We began with a 63-residue minibinder that laid two helices against a largely helical surface of its target, restriction endonuclease subunit S from Streptococcus suis.

The target sequence: MGEIEREILNPQLSPSNLFEEYSMPAFDMDRRPAYVLGKDMLSTRFKIQRSSLLINKLNVRHRRIWLVDAPSENAICSSEFLPFVSGVVNLEFLKAFFLSDETTKKMEELSTGTSNSQNRVSPKDIINFKIPLPTLPEQEAIGSFFSDLDQLITLHQRK

The starting design: DKEERKIIIKYFKFLYKYRIKELEELAEKSGDVDLEEQIKKQKKRYEEIMKFLIKEEKKEEKQ

Predicted starting complex, target first:
Amino acid sequence: MGEIEREILNPQLSPSNLFEEYSMPAFDMDRRPAYVLGKDMLSTRFKIQRSSLLINKLNVRHRRIWLVDAPSENAICSSEFLPFVSGVVNLEFLKAFFLSDETTKKMEELSTGTSNSQNRVSPKDIINFKIPLPTLPEQEAIGSFFSDLDQLITLHQRK
Amino acid sequence: DKEERKIIIKYFKFLYKYRIKELEELAEKSGDVDLEEQIKKQKKRYEEIMKFLIKEEKKEEKQ
């Protein structure tokens, strides 16, 4: 279905380069990458070479899922993200099914109401989890639809 | 397969309901006529996608 791309990059080896950094603080602030000089980043990052779904490694409190479409050549992300790439799954569709913690909780309540015992999600659990896949045209339609809805919500929120 | 199709339809419906409800609340609060029109357009789009998903479910049931 896909794979996790972990191409390690040390930004301090290119100290004057301006990187487009997808970090946890940037996600929390406004879902926009920050532009940071290589010299200003203490630890290694992952290089984002192609459209990727960035999935935070583990967070029992809140899941961060960030679609990077058409990344620039200087795009990198925090090593706390797992960059998921696929040539066979539409990433907008996949993002729609990896919901905010709020929506995920409600879906579990609707289906069974008994799933609290499994509150930890690991990278391997994500890769090995069998996700129901509609056809590629259906994935595109669903992914595009929710992307447009989420954009409308963001645009019209007062905060 | 048939069980996967049912799960997809269920999740699509559930995710849609929460997003459209949020949009309706935003439109009601603001009185934004353009947002109201967009909500109508997106509801129609949802119905079209759902119709397609249900049509594919019937094909899979015959297999």

In the middle of the interface, binder residues F12, Y16 and R19 covered a hydrophobic patch around the target's F145, F146 and L149, and R19 also formed a salt bridge with target D150. At one end, binder I8 rested on the target loop from P132 to P134. At the other, binder L23 and L26 met target I153.

All structures and outcomes here came from computation, so take them as plausible predictions that no experiment has checked. Each trial was compared with the best design up to that point, which I'll call the baseline, and every change was made in the binder.

## Trial 1: positions 4 and 19

With E4->N + R19->L, predicted binding was essentially unchanged. Asparagine lay against target P132, as glutamate had. Leucine gave up the salt bridge to target D150 but kept the hydrophobic neighbours F146, L149 and I153, which may have been enough. The starting design remained the baseline.

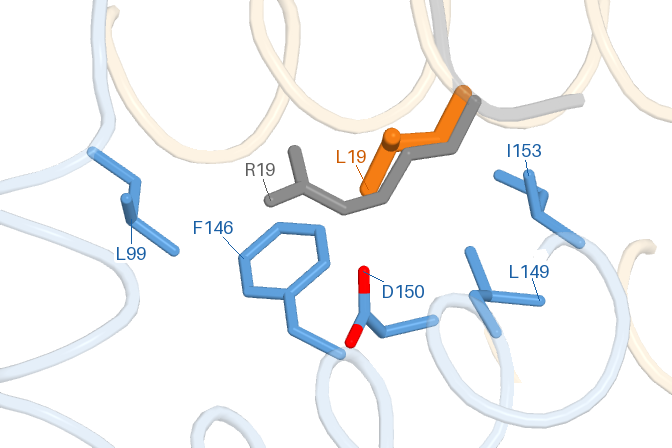
R19->L, with the old side chain in gray, the new one in orange, and target residues including F146, L149 and D150 in blue. Dashes in these pictures mark polar contacts in a single prediction; the discussion ignores those that don't recur across predictions.

## Trial 2: positions 19 and 32

R19->H + D32->V came out level in the prediction and was set aside. Histidine stayed against target F146 and L149 and replaced the salt bridge to D150 with a hydrogen bond. Position 32, in the binder's loop, only grazed target H156 with either side chain.

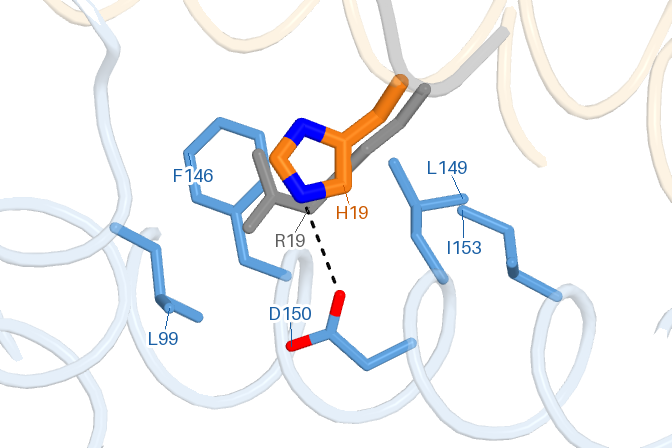
R19->H among target L99, F146, L149, D150 and I153.

## Trial 3: positions 19 and 35

The design with R19->L + L35->Q was predicted to bind more weakly and was dropped. Because R19->L had been tolerated in trial 1, suspicion falls on position 35. Glutamine still met target H156, but nearby binder Q38 lost target L152 while Q42 picked it up. Perhaps a polar side chain seated this end of the second helix less well.

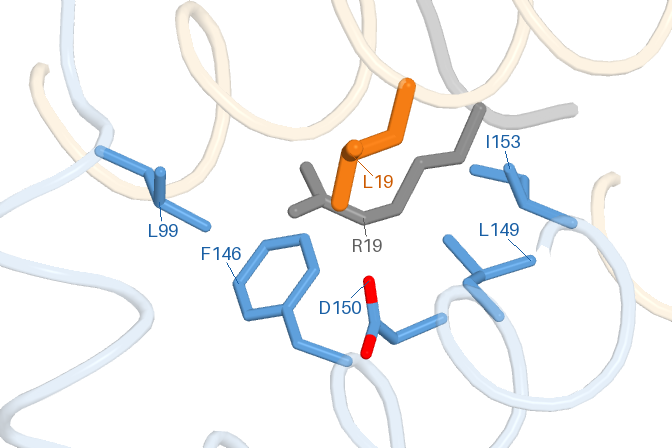
R19->L beside target F146, L149, D150 and I153.

## Trial 4: positions 26 and 42

L26->F + Q42->L left predicted binding about the same, and the baseline stood. Leucine at 42 reached beyond target L149 to F145 and L152, whereas phenylalanine at 26 lost target I153 and H156, keeping only Q157. A gain and a loss may have cancelled.

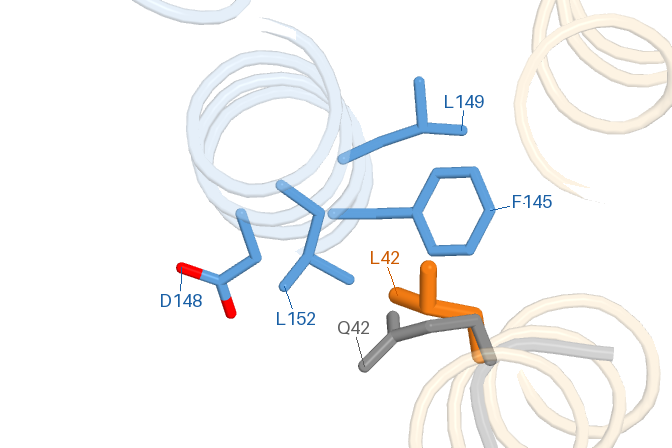
Q42->L with target F145, D148, L149 and L152.

## Trial 5: positions 14 and 23

F14->Y + L23->K made no real difference to the prediction and was not kept. Tyrosine found target E102, where phenylalanine had only brushed L110. Lysine traded leucine's packing against target L152 and I153 for contact with L149 and a hydrogen bond to the L152 backbone. Notice how lysine can use both its greasy stem and its polar tip.

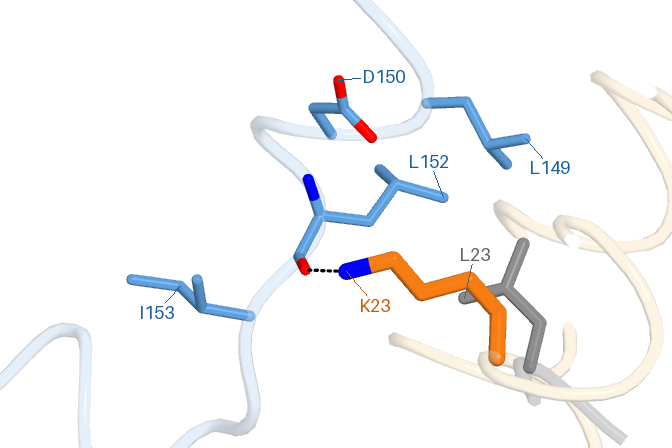
L23->K near target L149, D150, L152 and I153.

## Trial 6: positions 22 and 42

After E22->M + Q42->F, predicted binding was unchanged, as was the baseline. The new ring spread across target F145, D148, L149 and L152, while methionine lost glutamate's hydrogen bond to target Q157 and hardly reached the surface. As in trial 4, broader contact at 42 came paired with a loss elsewhere, so its own value stayed unclear.

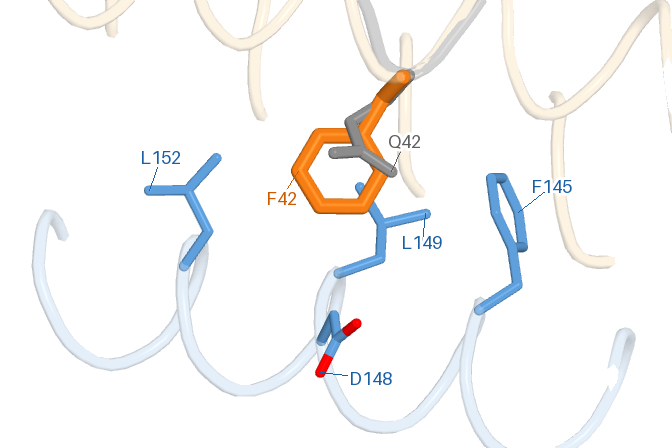
Q42->F alongside target F145, D148, L149 and L152.

## Trial 7: positions 19 and 46

R19->Q + Y46->R roughly tied with the baseline in the prediction and went no further. Glutamine preserved the hydrophobic contacts at 19 and hydrogen-bonded to target D150. Arginine at 46 leaned on target F145, as tyrosine had, so both replacements appeared to do much the same job as the originals.

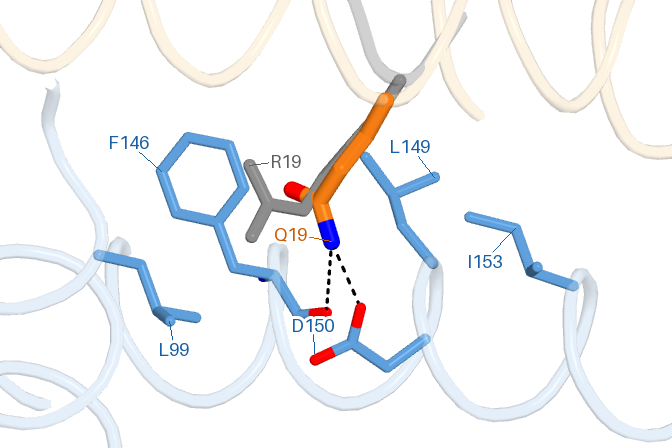
R19->Q with target F146, L149, D150 and I153.

## Trial 8: positions 18 and 19

Predicted binding held steady with Y18->W + R19->M, and neither change was retained. Methionine kept arginine's neighbours without the salt bridge. Tryptophan lost tyrosine's contact with target K106 and found no lasting replacement, which suggests that this contact had contributed little.

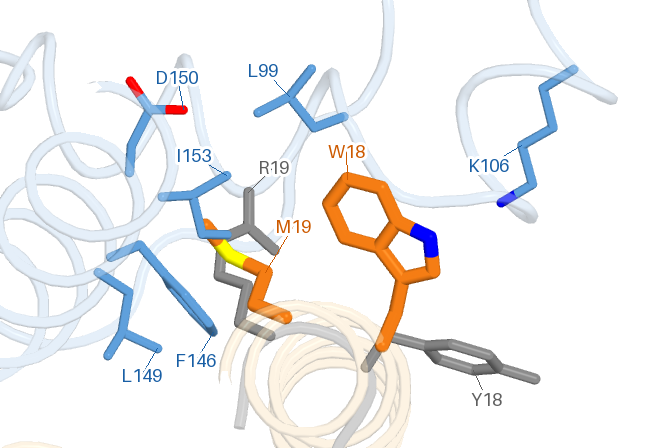
Y18->W + R19->M, with target residues including K106, F146 and D150.

## Trial 9: positions 4 and 52

E4->Y + F52->M came out neither ahead nor behind in the prediction, leaving the baseline in place. Position 4 still met target P132, and position 52 still met target E138. These outlying sites seemed to accept quite different side chains.

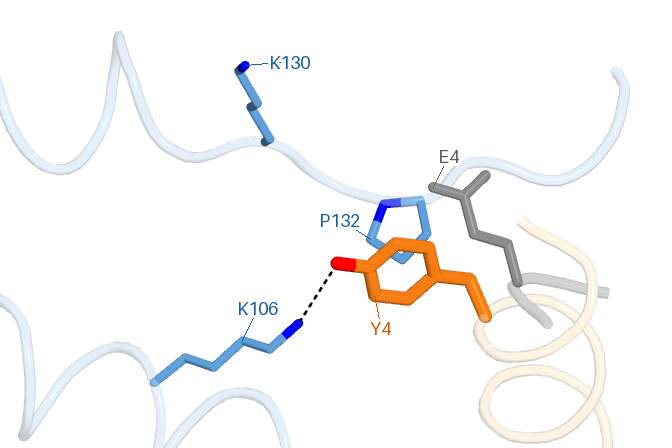
E4->Y near target K106, K130 and P132.

## Trial 10: positions 15 and 18

With L15->M + Y18->E, predicted binding was improved, and this design became the baseline. Leucine had touched only target F146, while the longer, more flexible methionine also reached A96 and S100. Glutamate at 18 left target K106 and sat near D101, a like charge that would normally be unwelcome. That makes better packing by methionine the likelier explanation, although the two changes were never separated.

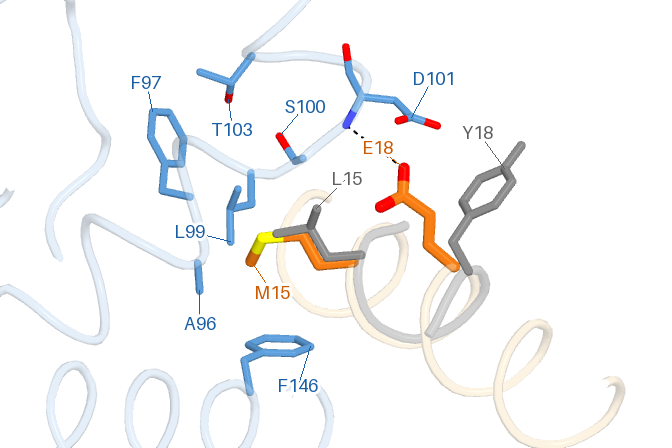
L15->M + Y18->E, with target residues including A96, S100, D101 and F146.

## Trial 11: positions 19 and 53

R19->Q + L53->F came out behind in the prediction and was discarded. Glutamine lost the salt bridge to target D150 and, unlike in trial 7, made no hydrogen bond in its place. Phenylalanine added target P134 to its neighbours E138 and I142, but binder Y16 lost target F146. Either the missing polar partner or the extra bulk could have been responsible.

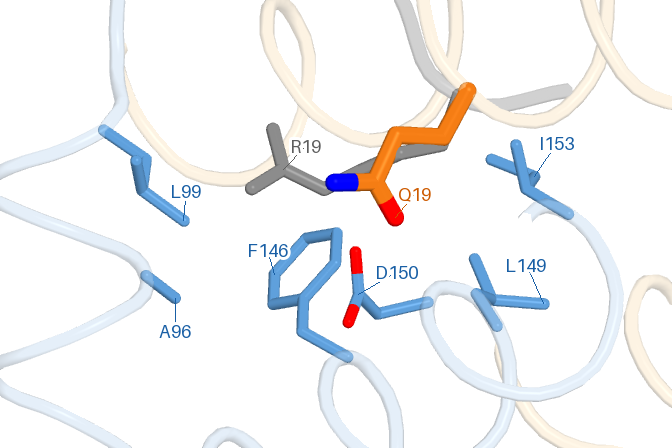
R19->Q amid target A96, F146, L149, D150 and I153.

## Trial 12: positions 10 and 11

The design with K10->R + Y11->R was predicted to bind more tightly and took over as the baseline. Lysine at 10 had lacked a stable partner, while tyrosine at 11 by now touched target F97 and hydrogen-bonded to E102. Both arginines formed salt bridges with E102, and R11 also kept F97 and hydrogen-bonded to target S100 and T103. Together, these interactions plausibly outweighed the proximity of R11 to the target's positive K106.

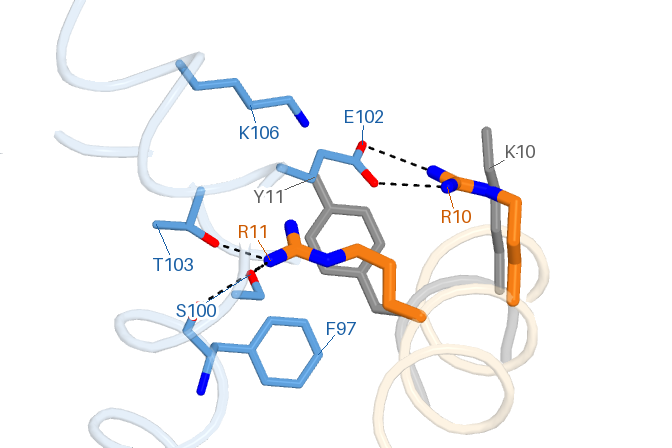
K10->R + Y11->R with target F97, S100, E102, T103 and K106.

## Trial 13: positions 26 and 46

L26->M + Y46->V left predicted binding unchanged and was not adopted. Methionine matched leucine's contacts with target I153, H156 and Q157, and the small valine still reached target F145. Binder R45 lost its hydrogen bond to target S144 at no evident net cost.

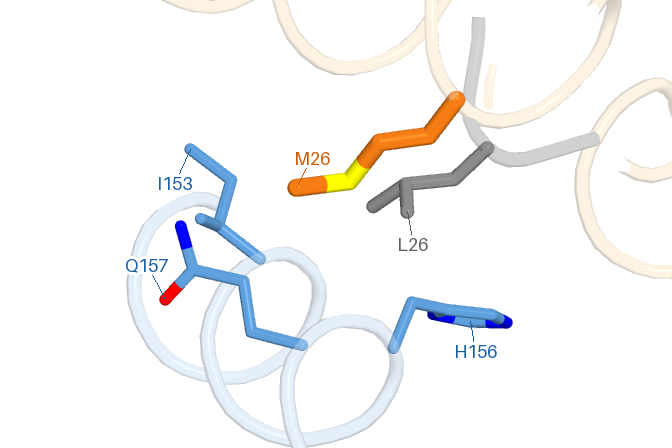
L26->M beside target I153, H156 and Q157.

## Trial 14: positions 19 and 23

Predicted binding was reduced by R19->M + L23->F, so the baseline stayed. Methionine lost the salt bridge to target D150 and the contact with I153. Phenylalanine kept target L152 and I153 and added L149. Since methionine had been tolerated in trial 8, where it still reached I153, the ring one helical turn away may have crowded it, though the baseline also differed.

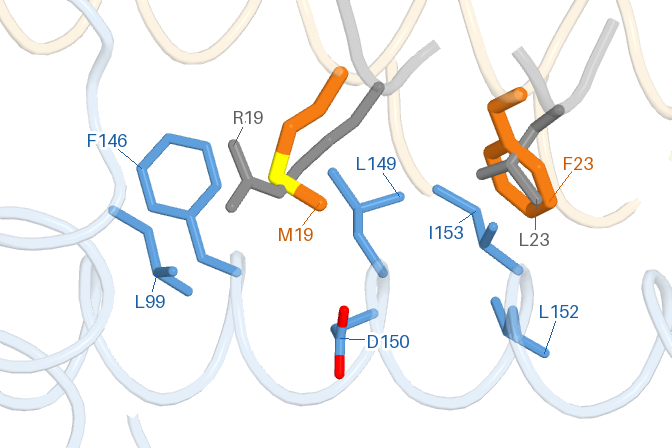
R19->M + L23->F among target F146, L149, D150, L152 and I153.

## Trial 15: positions 52 and 56

F52->L + E56->A came out about even in the prediction and was left behind. Leucine nearly lost the contact that phenylalanine had made with target E138, and position 56 only skimmed that residue before and after. Apparently little depended on either side chain.

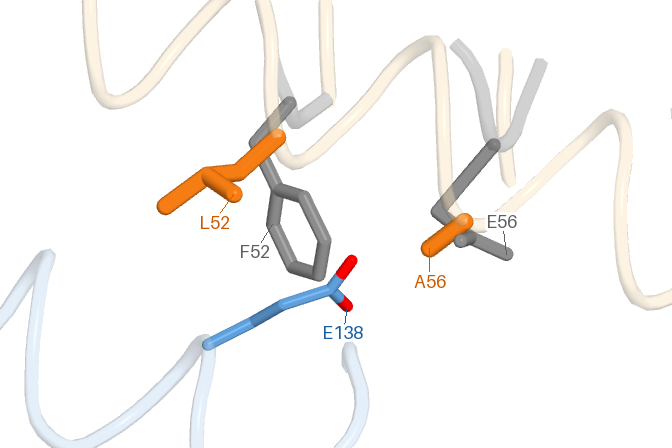
F52->L + E56->A near target E138.

## Trial 16: positions 7 and 11

I7->E + R11->M came out ahead in the prediction and became the baseline. Glutamate stayed against target P132, as isoleucine had. Methionine surrendered arginine's salt bridge and hydrogen bonds and settled among target F93, F97 and P132. Filling this hydrophobic patch and removing a positive charge near target K106 may have repaid that loss, especially as binder R10 still paired with E102. We cannot exclude a contribution from position 7.

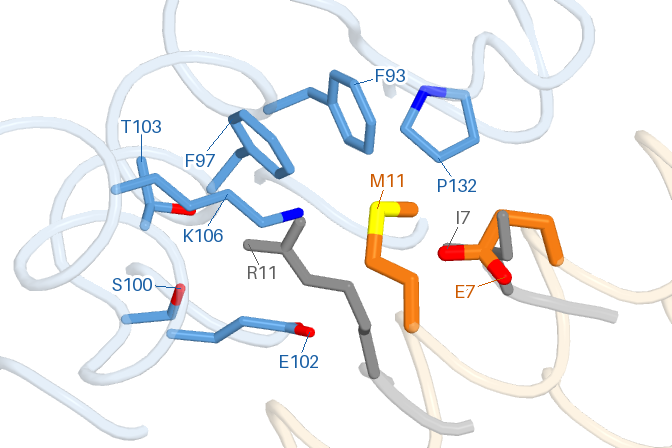
I7->E + R11->M, with target residues including F93, F97, E102 and P132.

## What this target wants

The design from trial 16 was the best overall and was predicted to bind far more tightly than the start. It carried I7->E + K10->R + Y11->M + L15->M + Y18->E, all on the first helix, and its interface was modelled with confidence.

The final sequence: DKEERKEIIRMFKFMYKERIKELEELAEKSGDVDLEEQIKKQKKRYEEIMKFLIKEEKKEEKQ

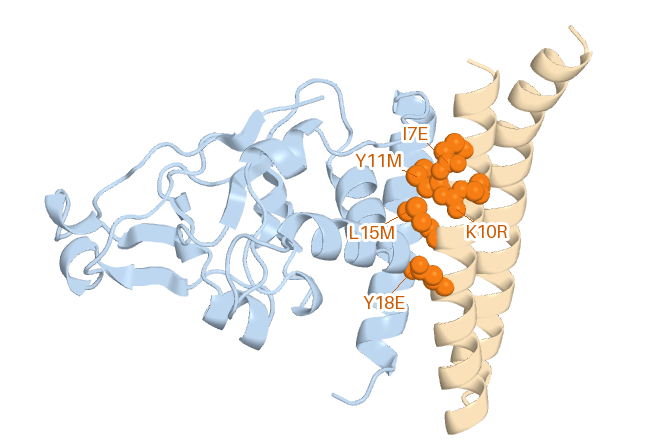
The whole final complex, with the target in pale blue, the binder in pale orange, and side chains that differ from the start as orange spheres.

So what should you take away? The predictions favored flexible hydrophobic side chains at binder positions 11 and 15, with methionines reaching the target's F93, A96 and F97, and an arginine at 10 to pair with target E102. Each arrived with a second change, so these assignments are inferences, and the glutamates at 7 and 18 may have been helpers or passengers.

Much of the remaining interface rested on binder I8 against the target's P132 loop, F12 and Y16 against target F145 and F146, and salt bridges from binder R5 and R45 to target E138 and D148. None of these was varied. At 19, arginine offered both a hydrophobic stem and a charge for target D150. Several replacements were tolerated, but none appeared in a design that came out ahead.

The predictions argued against giving up that arginine together with a polar glutamine at 35 or a bulky phenylalanine at 23 or 53. They showed no net benefit from the pairs that altered positions 4, 26, 42, 46 or 52. What they favored was keeping the central hydrophobic contacts while fitting the first helix more closely to the target surface from F93 to E102.